# An antibody against a DNA polymerase beta domain protein

The target is the DNA polymerase beta domain protein region from Aminomonas paucivorans, possibly a single domain of a larger protein. The site spans a helix, a strand and nearby loops, and the binder is an antibody Fv.

Target sequence: MTGGALDGVASEGVIRGILEEVLKGSPVRVWLFGSRARGDARPLSDWDLFLQMPEGGAVPPDLLARLAEALEASVVPCFVDLVDGARASEGLREKVRKEGLLWRDW

Starting design: VH: EVQLVESGGGLVQPGGSLRLSCAASGFTISFYEMHWVRQAPGKGLEWVGWINARDGDTNYADSVKGRFTISADTSKNTAYLQMNSLRAEDTAVYYCARLAFRVRVRGISLRYFDYWGQGTLVTVSS VL: DIQMTQSPSSLSASVGDRVTITCRASQDISTYLAWYQQKPGKAPKLLIYSADYLKSGVPSRFSGSGSGTDFTLTISSLQPEDFATYYCQQSYSEPYTFGQGTKVEIK

Predicted structure:
């Protein structure tokens, strides 16, 4: 790790590695949305992640907590928002439909 | 590995000044809130204040406001607590701690102190 | 400021006992509550966050419960290494205040 901030590509690699490890074997789909998905992010812009279970189910709370702990312990310097799709507003669901990038399929 | 090491504690007379350092390694302080928490001998934990090292924003407990100043030197990856007009009641072990707050999830609070230093003792007495 | 009141302030218990410590907030803090363990001469160590989430690496005999104003830390079967002082801490609003602490002594 350098003495400065990770760039967006390096941060993406770290986040996606954590998603793969923590969510291994789980049926959780993950979408990137927000400025990082639109391509207008600044170096310290938030990472916005939308988590989706089959049939609109809620993401298990323990799985969310494990994912959040791993992300918090990481070298990623930016805020990371984890959104459970089952609890998302319709406006947010529409935003993800319009601009979301699929990072992890079922 | 994340480490926080406090230094600069010692014996000082009432009305005196002392500067504490919190040297961080394994992470970059400019992306975190760095907090000071103190503990008088035989007593509980008391929050002192914090700095966001990115923008220099600070806040303080009422008990120290106007006498203590928190600063950071990002080139040295170090936070500082400048203590002026010291009183006997400021006698304590002073800890620096990192606030976990970068990950946000509705319904789960991730605002807690995930790493603490070993503490440095400040004794204010005649 | 949000005041955090712990009880009891101290207790003595035997190895194997179930120990319960309570923490009350002066206003609704949702689940913005953490529990720390502190052994003599050491910095506090996080046990529980968000009221009832066990920090990874912490023994499963520790558990937390509560929301709003009333919170509980439970040690289901006290071990010799659990001799320590326990603190609750709210992170709902600044200043992030701690309870007064509960000292657990092993008989």
């Amino acid at each position: 790790m350098t003495g400065g901030a990770l760039d967006g590509v390096a941060s993406e690699g770290v986040i996606r590695g954590i998603l793969e490890e923590v969510l291994k074997g789980s049926p959780v789909r993950v979408w990137l949305f927000g400025s990082r998905a639109r391509g207008d992010a600044r170096p310290l812009s938030d990472w916005d992640l939308f988590l989706q279970m089959p049939e609109g189910g809620a993401v298990p709370p323990d799985l969310l907590a494990r994912l959040a702990e791993a992300l918090e312990a990481s070298v990623v310097p930016c805020f990371v928002d984890l959104v459970d799709g089952a609890r998302a507003s319709e406006g947010l669901r529409e935003k993800v439909r319009k601009e979301g990038l699929l990072w992890r399929d079922w | 590995e994340v480490q926080l090491v406090e230094s600069g504690g010692g014996l000082v007379q009432p009305g005196g000044s002392l500067r504490l350092s919190c040297a961080a390694s394994g992470f970059t302080i400019s992306f975190y809130e760095m907090h000071w928490v103190r503990q008088a001998p035989g007593k509980g934990l008391e929050w002192v204040g914090w700095i966001n090292a990115r923008d220099g924003d600070t806040n303080y407990a009422d008990s120290v406001k106007g006498r203590f100043t928190i600063s950071a030197d990002t080139s040295k990856n170090t936070a500082y607590l400048q203590m002026n007009s010291l009183r006997a009641e400021d006698t304590a072990v002073y800890y620096c701690a990192r606030l976990a707050f970068r990950v946000r999830v509705r319904g789960i609070s991730l605002r807690y102190f995930d790493y603490w230093g070993q503490g440095t003792l400040v004794t204010v007495s005649s | 400021d949000i005041q955090m009141t712990q009880s009891p302030s101290s207790l003595s218990a035997s190895v194997g006992d179930r120990v319960t410590i309570t923490c009350r907030a002066s206003q609704d803090i949702s689940t913005y509550l953490a529990w720390y363990q502190q052994k003599p001469g050491k910095a506090p160590k996080l046990l529980i966050y968000s009221a009832d989430y066990l920090k990874s690496g912490v023994p499963s005999r520790f558990s937390g419960s509560g929301s709003g104003t009333d919170f509980t830390l439970t040690i289901s079967s006290l071990q010799p290494e659990d001799f320590a002082t326990y603190y609750c801490q709210q992170s709902y609003s600044e200043p992030y205040t701690f309870g007064q602490g509960t000292k657990v002594e092993i008989k």

The helix displays Leu64, Ala65, Ala68, Glu69 and Glu72, and a loop containing Pro77 and Phe79 leads into the strand at Val80–Leu82. Antibody residues carry H: (heavy) or L: (light), target residues have no prefix, and numbering is sequential along each chain. Every structure here is computed, and the binding outcomes come from those models rather than from experiment.

## 1. H:Phe31Leu/H:Ile108Leu/H:Leu110Ile

H:Phe31 in CDR-H1 rests on Ala5, Leu44 and Pro77. In CDR-H3, H:Ile108 grazes the helix and H:Leu110 meets Ala68. What does reshaping all three do?

Prediction: Computed binding goes down, and no reliable pose emerges. Shape may matter beyond hydrophobicity, but no single substitution can be blamed. The starting design stays.

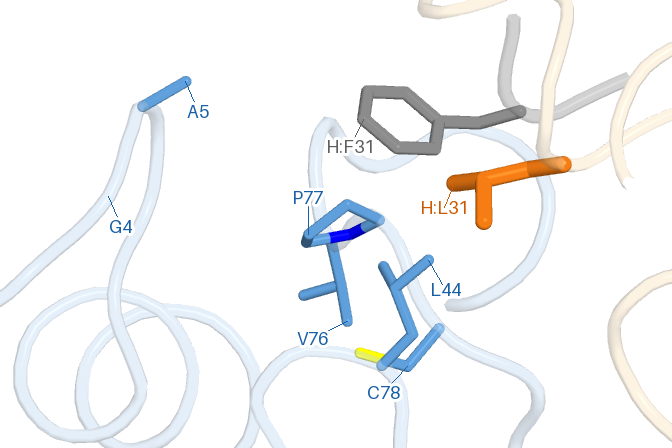
H:Phe31Leu near Ala5, Leu44 and Pro77, with the old side chain gray, the new one orange and target residues blue. These views use one predicted model apiece and draw its polar contacts as dashes; the discussion ignores those that don't recur across predictions.

## 2. H:Phe101Lys/H:Tyr112Ser/L:Tyr49Asp

In CDR-H3, H:Phe101 lies against Phe79 and H:Tyr112 brushes Glu69. Framework residue L:Tyr49 packs against Glu69 and hydrogen-bonds to it. Can polar residues replace these rings?

Prediction: The design scores far below the start and has no dependable pose. Placing aspartate near Glu69 may cause repulsion, though any of the substitutions could contribute.

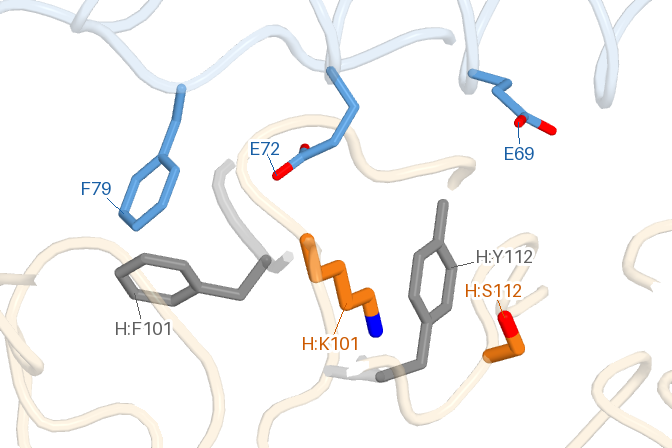
H:Phe101Lys/H:Tyr112Ser with Glu69, Glu72 and Phe79.

## 3. L:Tyr49Asn

Asparagine, like tyrosine, can donate a hydrogen bond. Can it take over the contact with Glu69?

Prediction: Predicted binding is much weaker, with no settled pose. The shorter side chain probably lacks both the ring's packing surface and the hydroxyl's reach.

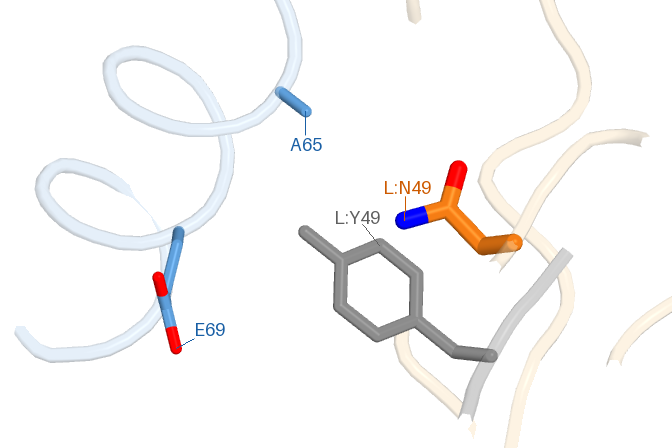
L:Tyr49Asn beside Ala65 and Glu69.

## 4. H:Leu110Tyr

H:Leu110 covers Ala68 on the helix. How does a larger, aromatic residue fare there?

Prediction: It comes out far behind, and the model cannot place the antibody confidently. The space over Ala68 may be too tight for a ring.

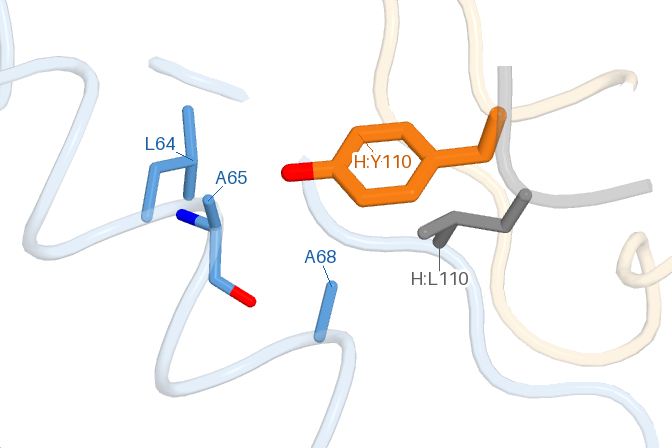
H:Leu110Tyr facing Leu64, Ala65 and Ala68.

## 5. H:Phe31Ile

What happens when the ring against Ala5, Leu44 and Pro77 becomes a compact, branched side chain?

Prediction: Predicted binding is stronger, and this becomes the best design so far. H:Ile31 keeps only the Pro77 contact. It may fit that loop more comfortably, but the contacts alone do not explain the gain.

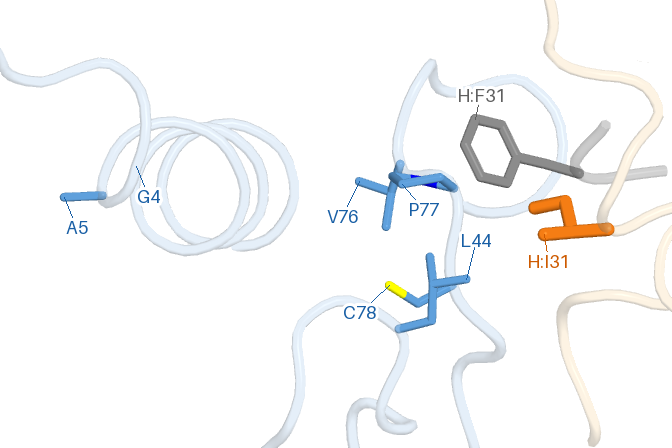
H:Phe31Ile near Ala5, Leu44 and Pro77.

## 6. H:Ile29Val/H:Phe101Asn/H:Arg106Trp

H:Phe101 touches Phe79, and its backbone hydrogen-bonds to Glu72. Neither H:Ile29 in CDR-H1 nor H:Arg106 in CDR-H3 has a steady target contact. What follows from changing them together?

Prediction: Computed binding goes up, and all three substitutions are carried forward. H:Asn101 keeps the backbone bond but leaves Phe79, H:Trp106 packs against Arg87, and H:Val29 remains out of contact. L:Lys55 gains a salt bridge to Glu69 while H:Arg102 loses one to Glu72. Tryptophan's broad face suits packing on arginine and may help, but its effect is not isolated.

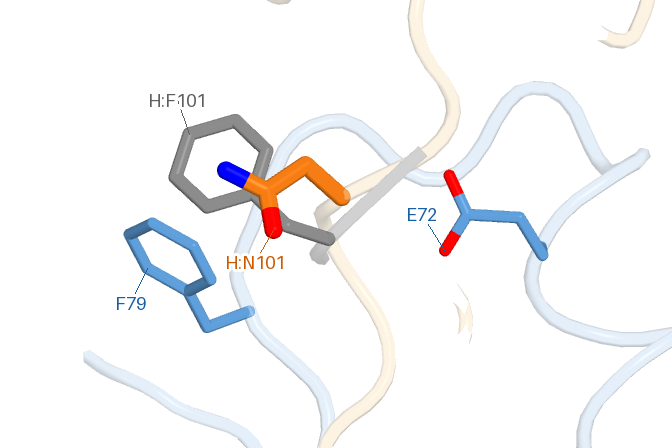
H:Phe101Asn with Glu72 and Phe79.

## 7. H:Ile108Pro/L:Leu54His

H:Ile108 now sits on Leu64 and Ala65, while L:Leu54 in CDR-L2 skims Glu69. How do proline and histidine compare?

Prediction: This is a far poorer predicted binder, lacking a reliable pose. Proline could distort CDR-H3, although the histidine may share the blame.

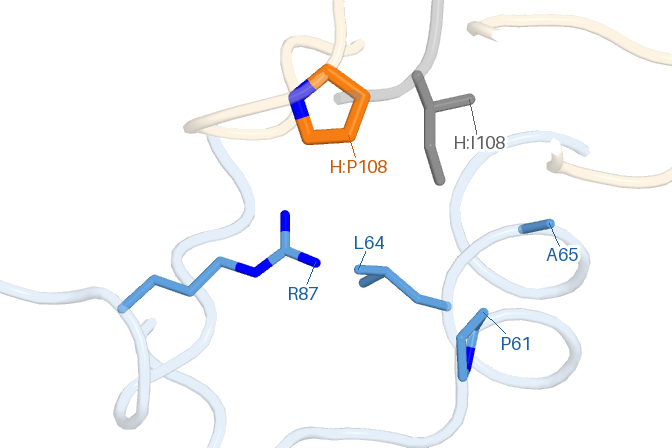
H:Ile108Pro near Pro61, Leu64, Ala65 and Arg87.

## 8. H:Asn101Gln/H:Tyr112His

H:Asn101 binds Glu72 through its backbone, and H:Tyr112 lightly touches Glu69 and Glu72. What do a longer amide and a smaller ring bring?

Prediction: The pair scores well below the best design so far. H:Gln101 keeps the backbone bond, but H:His112 makes no steady contact. Although H:Tyr32 gains a bond to Glu72, H:Leu110 leaves Ala68 and L:Lys55 stops packing on Glu69, suggesting a looser hold on the helix.

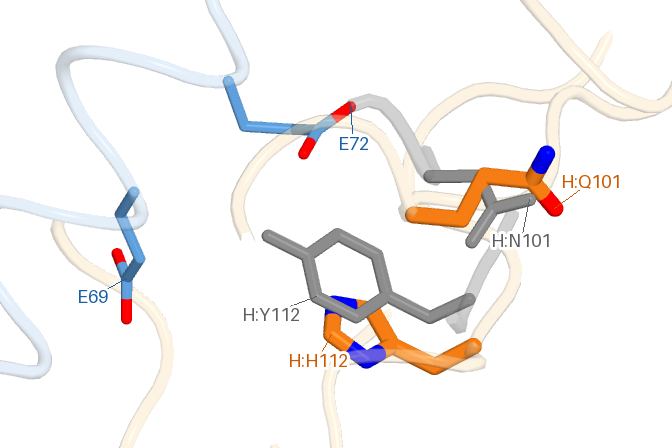
H:Asn101Gln/H:Tyr112His beside Glu69 and Glu72.

## 9. H:Asn101Phe/H:Arg102Gln

Both residues bond to Glu72 through their backbones. H:Arg102 also pairs with Val80, and its side chain hydrogen-bonds to the backbones of Glu72, Ser74 and Val76. What if it becomes glutamine and its neighbour reverts to phenylalanine?

Prediction: Computed binding falls sharply, leaving no trustworthy pose. Earlier designs dock with H:Phe101, so the likelier cause is losing arginine's long reach and multiple hydrogen-bond donors.

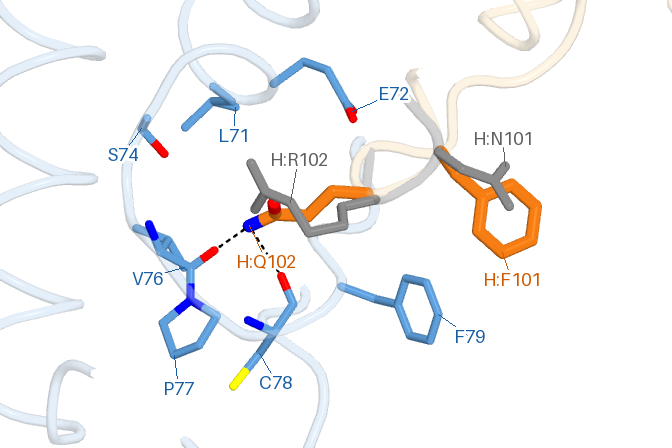
H:Asn101Phe/H:Arg102Gln with Glu72, Ser74, Val76 and Phe79.

## 10. H:Ile108Asp

How does a negative charge do where H:Ile108 covers Leu64 and Ala65?

Prediction: Predicted binding is much weaker. H:Asp108 has no steady contact, and although H:Trp106 gains contacts with Leu82 and Val83, H:Val105 leaves Leu82 and H:Leu110 leaves Ala68. The nonpolar patch probably cannot compensate for burying a carboxylate.

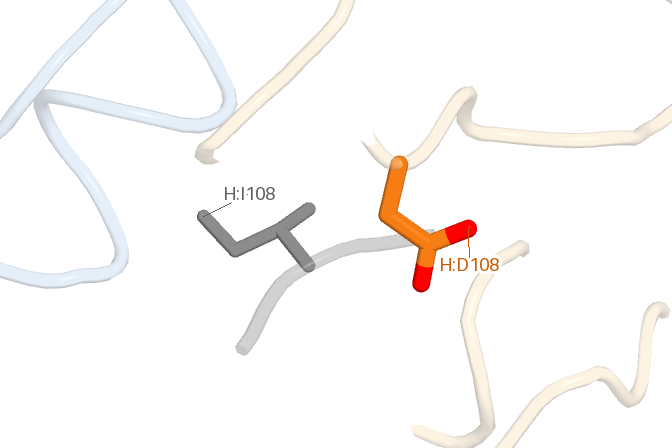
H:Ile108Asp, with the old binder laid onto the new pose and no target residue close enough to draw.

## 11. H:Asp114Tyr

H:Asp114 in CDR-H3 has been sitting near the like-charged Glu72. What does a neutral ring do in its place?

Prediction: The design comes out far behind. H:Tyr114 packs on Glu69, but the salt bridge from L:Lys55 to that residue disappears. Disturbing this pairing may cost more than relieving the repulsion saves.

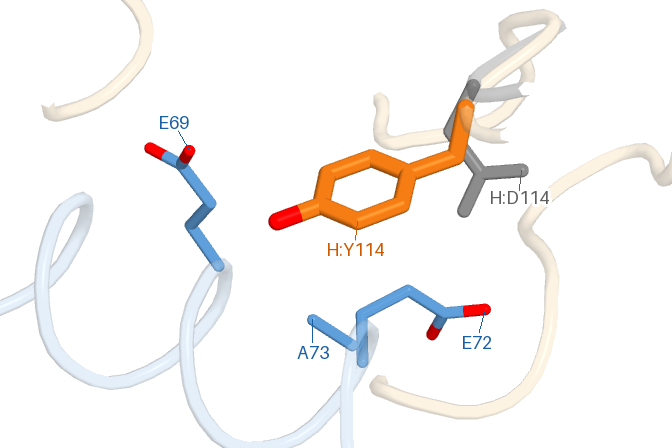
H:Asp114Tyr near Glu69, Glu72 and Ala73.

## 12. L:Tyr49Met

L:Tyr49 now hydrogen-bonds to both Glu69 and the backbone of Ala65, besides packing on Glu69. Can a long nonpolar side chain serve?

Prediction: Computed binding drops steeply. L:Met49 keeps the packing but neither hydrogen bond. H:Ile108 also leaves the helix, and H:Asn101 loses its bond to Glu72. Taken with the asparagine result, this suggests the position needs both ring and hydroxyl.

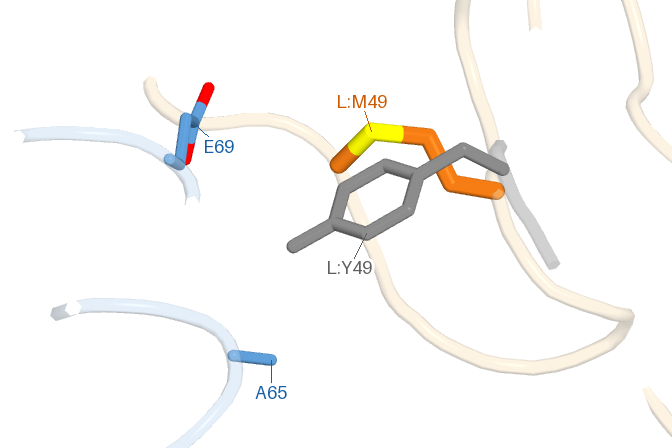
L:Tyr49Met beside Ala65 and Glu69.

## 13. H:Ile108Phe

Phenylalanine offers more hydrophobic surface than the isoleucine on Leu64 and Ala65. What is the effect?

Prediction: It scores far below the best design so far. H:Phe108 touches the same residues, yet the L:Lys55 salt bridge to Glu69 is lost. The extra bulk may shift the antibody against the helix.

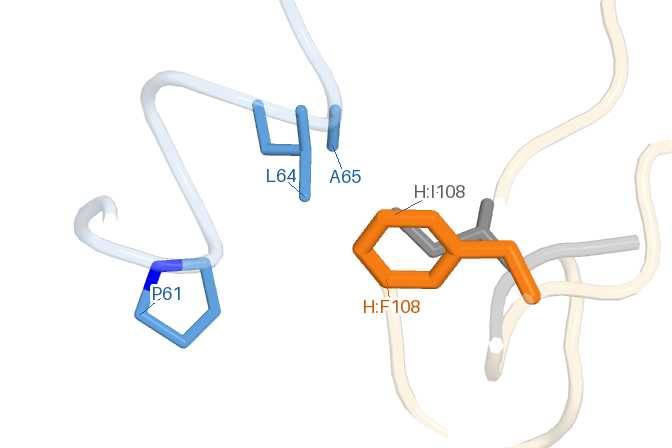
H:Ile108Phe facing Pro61, Leu64 and Ala65.

## 14. H:Thr28Val/H:Ile108Leu

H:Thr28 in CDR-H1 grazes Gly3 and Gly4, and H:Ile108 meets Leu64 and Ala65. How do replacements of similar size fare?

Prediction: The result is a poorer predicted binder. H:Val28 only brushes Gly4, H:Leu108 keeps Ala65 but loses Leu64, and H:Leu110 leaves Ala68. Isoleucine's branching may fit the helix better, though the valine could also matter.

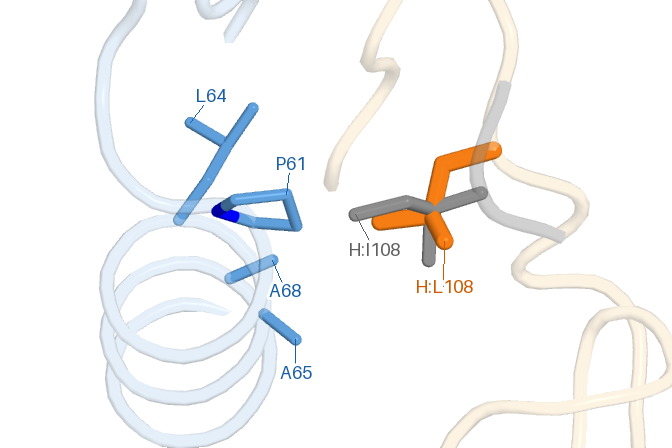
H:Ile108Leu near Leu64, Ala65 and Ala68.

## 15. H:Val103Leu

H:Val103 in CDR-H3 nestles among Ala68, Leu71, Glu72 and Leu82, with its backbone bonded to Glu72. What does an extra carbon do?

Prediction: Predicted binding is far weaker, and no pose is convincing. Leucine probably overfills this pocket between helix and strand.

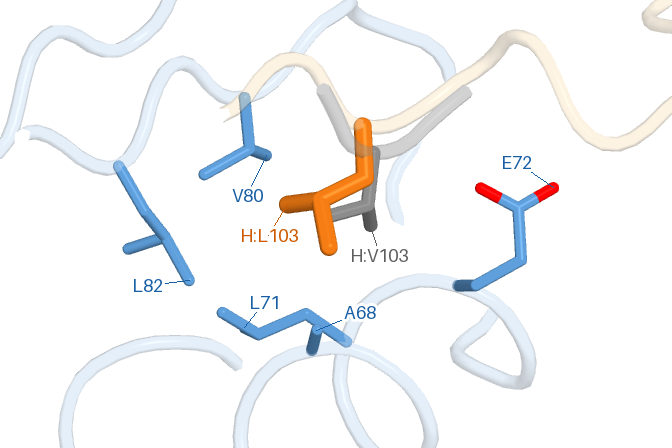
H:Val103Leu among Ala68, Leu71, Glu72, Val80 and Leu82.

## 16. H:Val103Ala

What if the valine in that same pocket shrinks instead?

Prediction: Computed binding goes down, though less than with leucine. H:Ala103 keeps Ala68, Leu71 and the backbone bond but no longer packs on Glu72 or Leu82. The pocket appears underfilled, so valine stays.

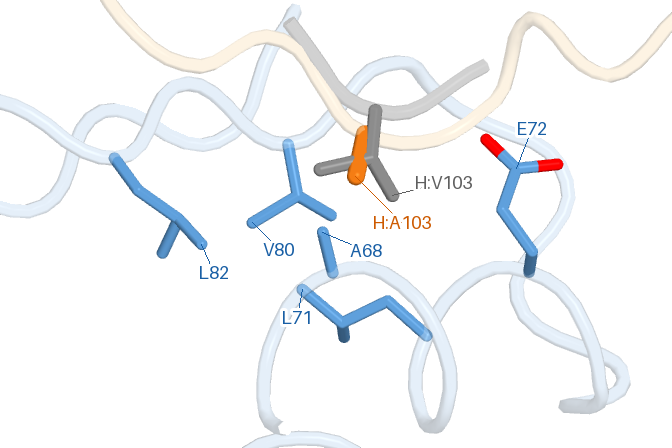
H:Val103Ala among Ala68, Leu71, Glu72, Val80 and Leu82.

## 17. L:Thr31Asn/L:Asp52Ser

Neither L:Thr31 in CDR-L1 nor L:Asp52 in CDR-L2 steadily touches the target. Does changing them matter?

Prediction: The design comes out ahead, and both substitutions are kept. Neither new residue makes a steady contact, so the reason is unclear. Removing a negative charge may help against an acidic helix, but that change is not tested alone.

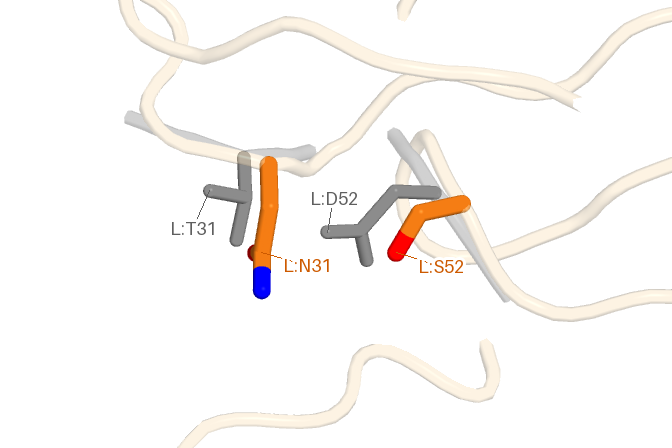
L:Thr31Asn/L:Asp52Ser, with no target residue close enough to draw.

## What this target wants

The best design overall is design 17, carrying H:Ile29Val/H:Phe31Ile/H:Phe101Asn/H:Arg106Trp/L:Thr31Asn/L:Asp52Ser. Its interface is confidently modelled, and its predicted binding is far stronger than the start's.

Final design: VH: EVQLVESGGGLVQPGGSLRLSCAASGFTVSIYEMHWVRQAPGKGLEWVGWINARDGDTNYADSVKGRFTISADTSKNTAYLQMNSLRAEDTAVYYCARLANRVRVWGISLRYFDYWGQGTLVTVSS VL: DIQMTQSPSSLSASVGDRVTITCRASQDISNYLAWYQQKPGKAPKLLIYSASYLKSGVPSRFSGSGSGTDFTLTISSLQPEDFATYYCQQSYSEPYTFGQGTKVEIK

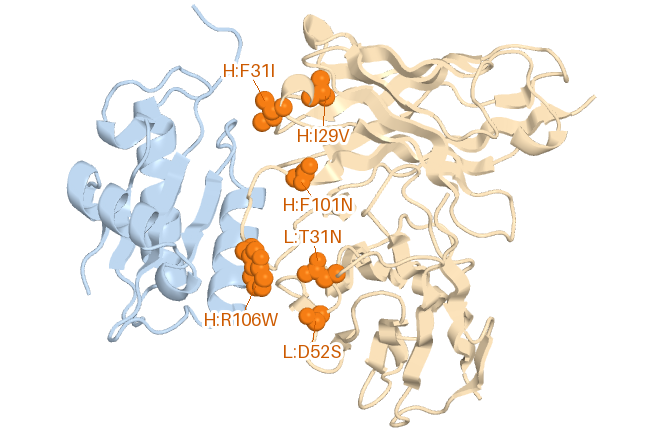
The final complex, with the target pale blue, the binder pale orange and side chains that differ from the start as orange spheres.

The predictions favor a CDR-H3 that pairs with the target's strand through the backbones of H:Arg102 and H:Arg104. The H:Arg102 side chain binds the backbone at the helix end, while H:Arg104, never varied, forms salt bridges with Asp46 and Asp81.

Nonpolar contacts appear to need closely fitted aliphatic residues: H:Val103 in the pocket, H:Ile108 on Leu64 and Ala65, H:Leu110 on Ala68 and H:Ile31 on Pro77. Glu69 is best served by the ring and hydroxyl of L:Tyr49, supported by L:Lys55 and L:Ser56. H:Asn101 and H:Trp106 are favored only as part of a group.

The models argue against extra bulk at H:Val103, H:Ile108 or H:Leu110, an underfilled pocket, a negative charge against Leu64 and Ala65, replacing L:Tyr49, and trading H:Asp114 for a ring.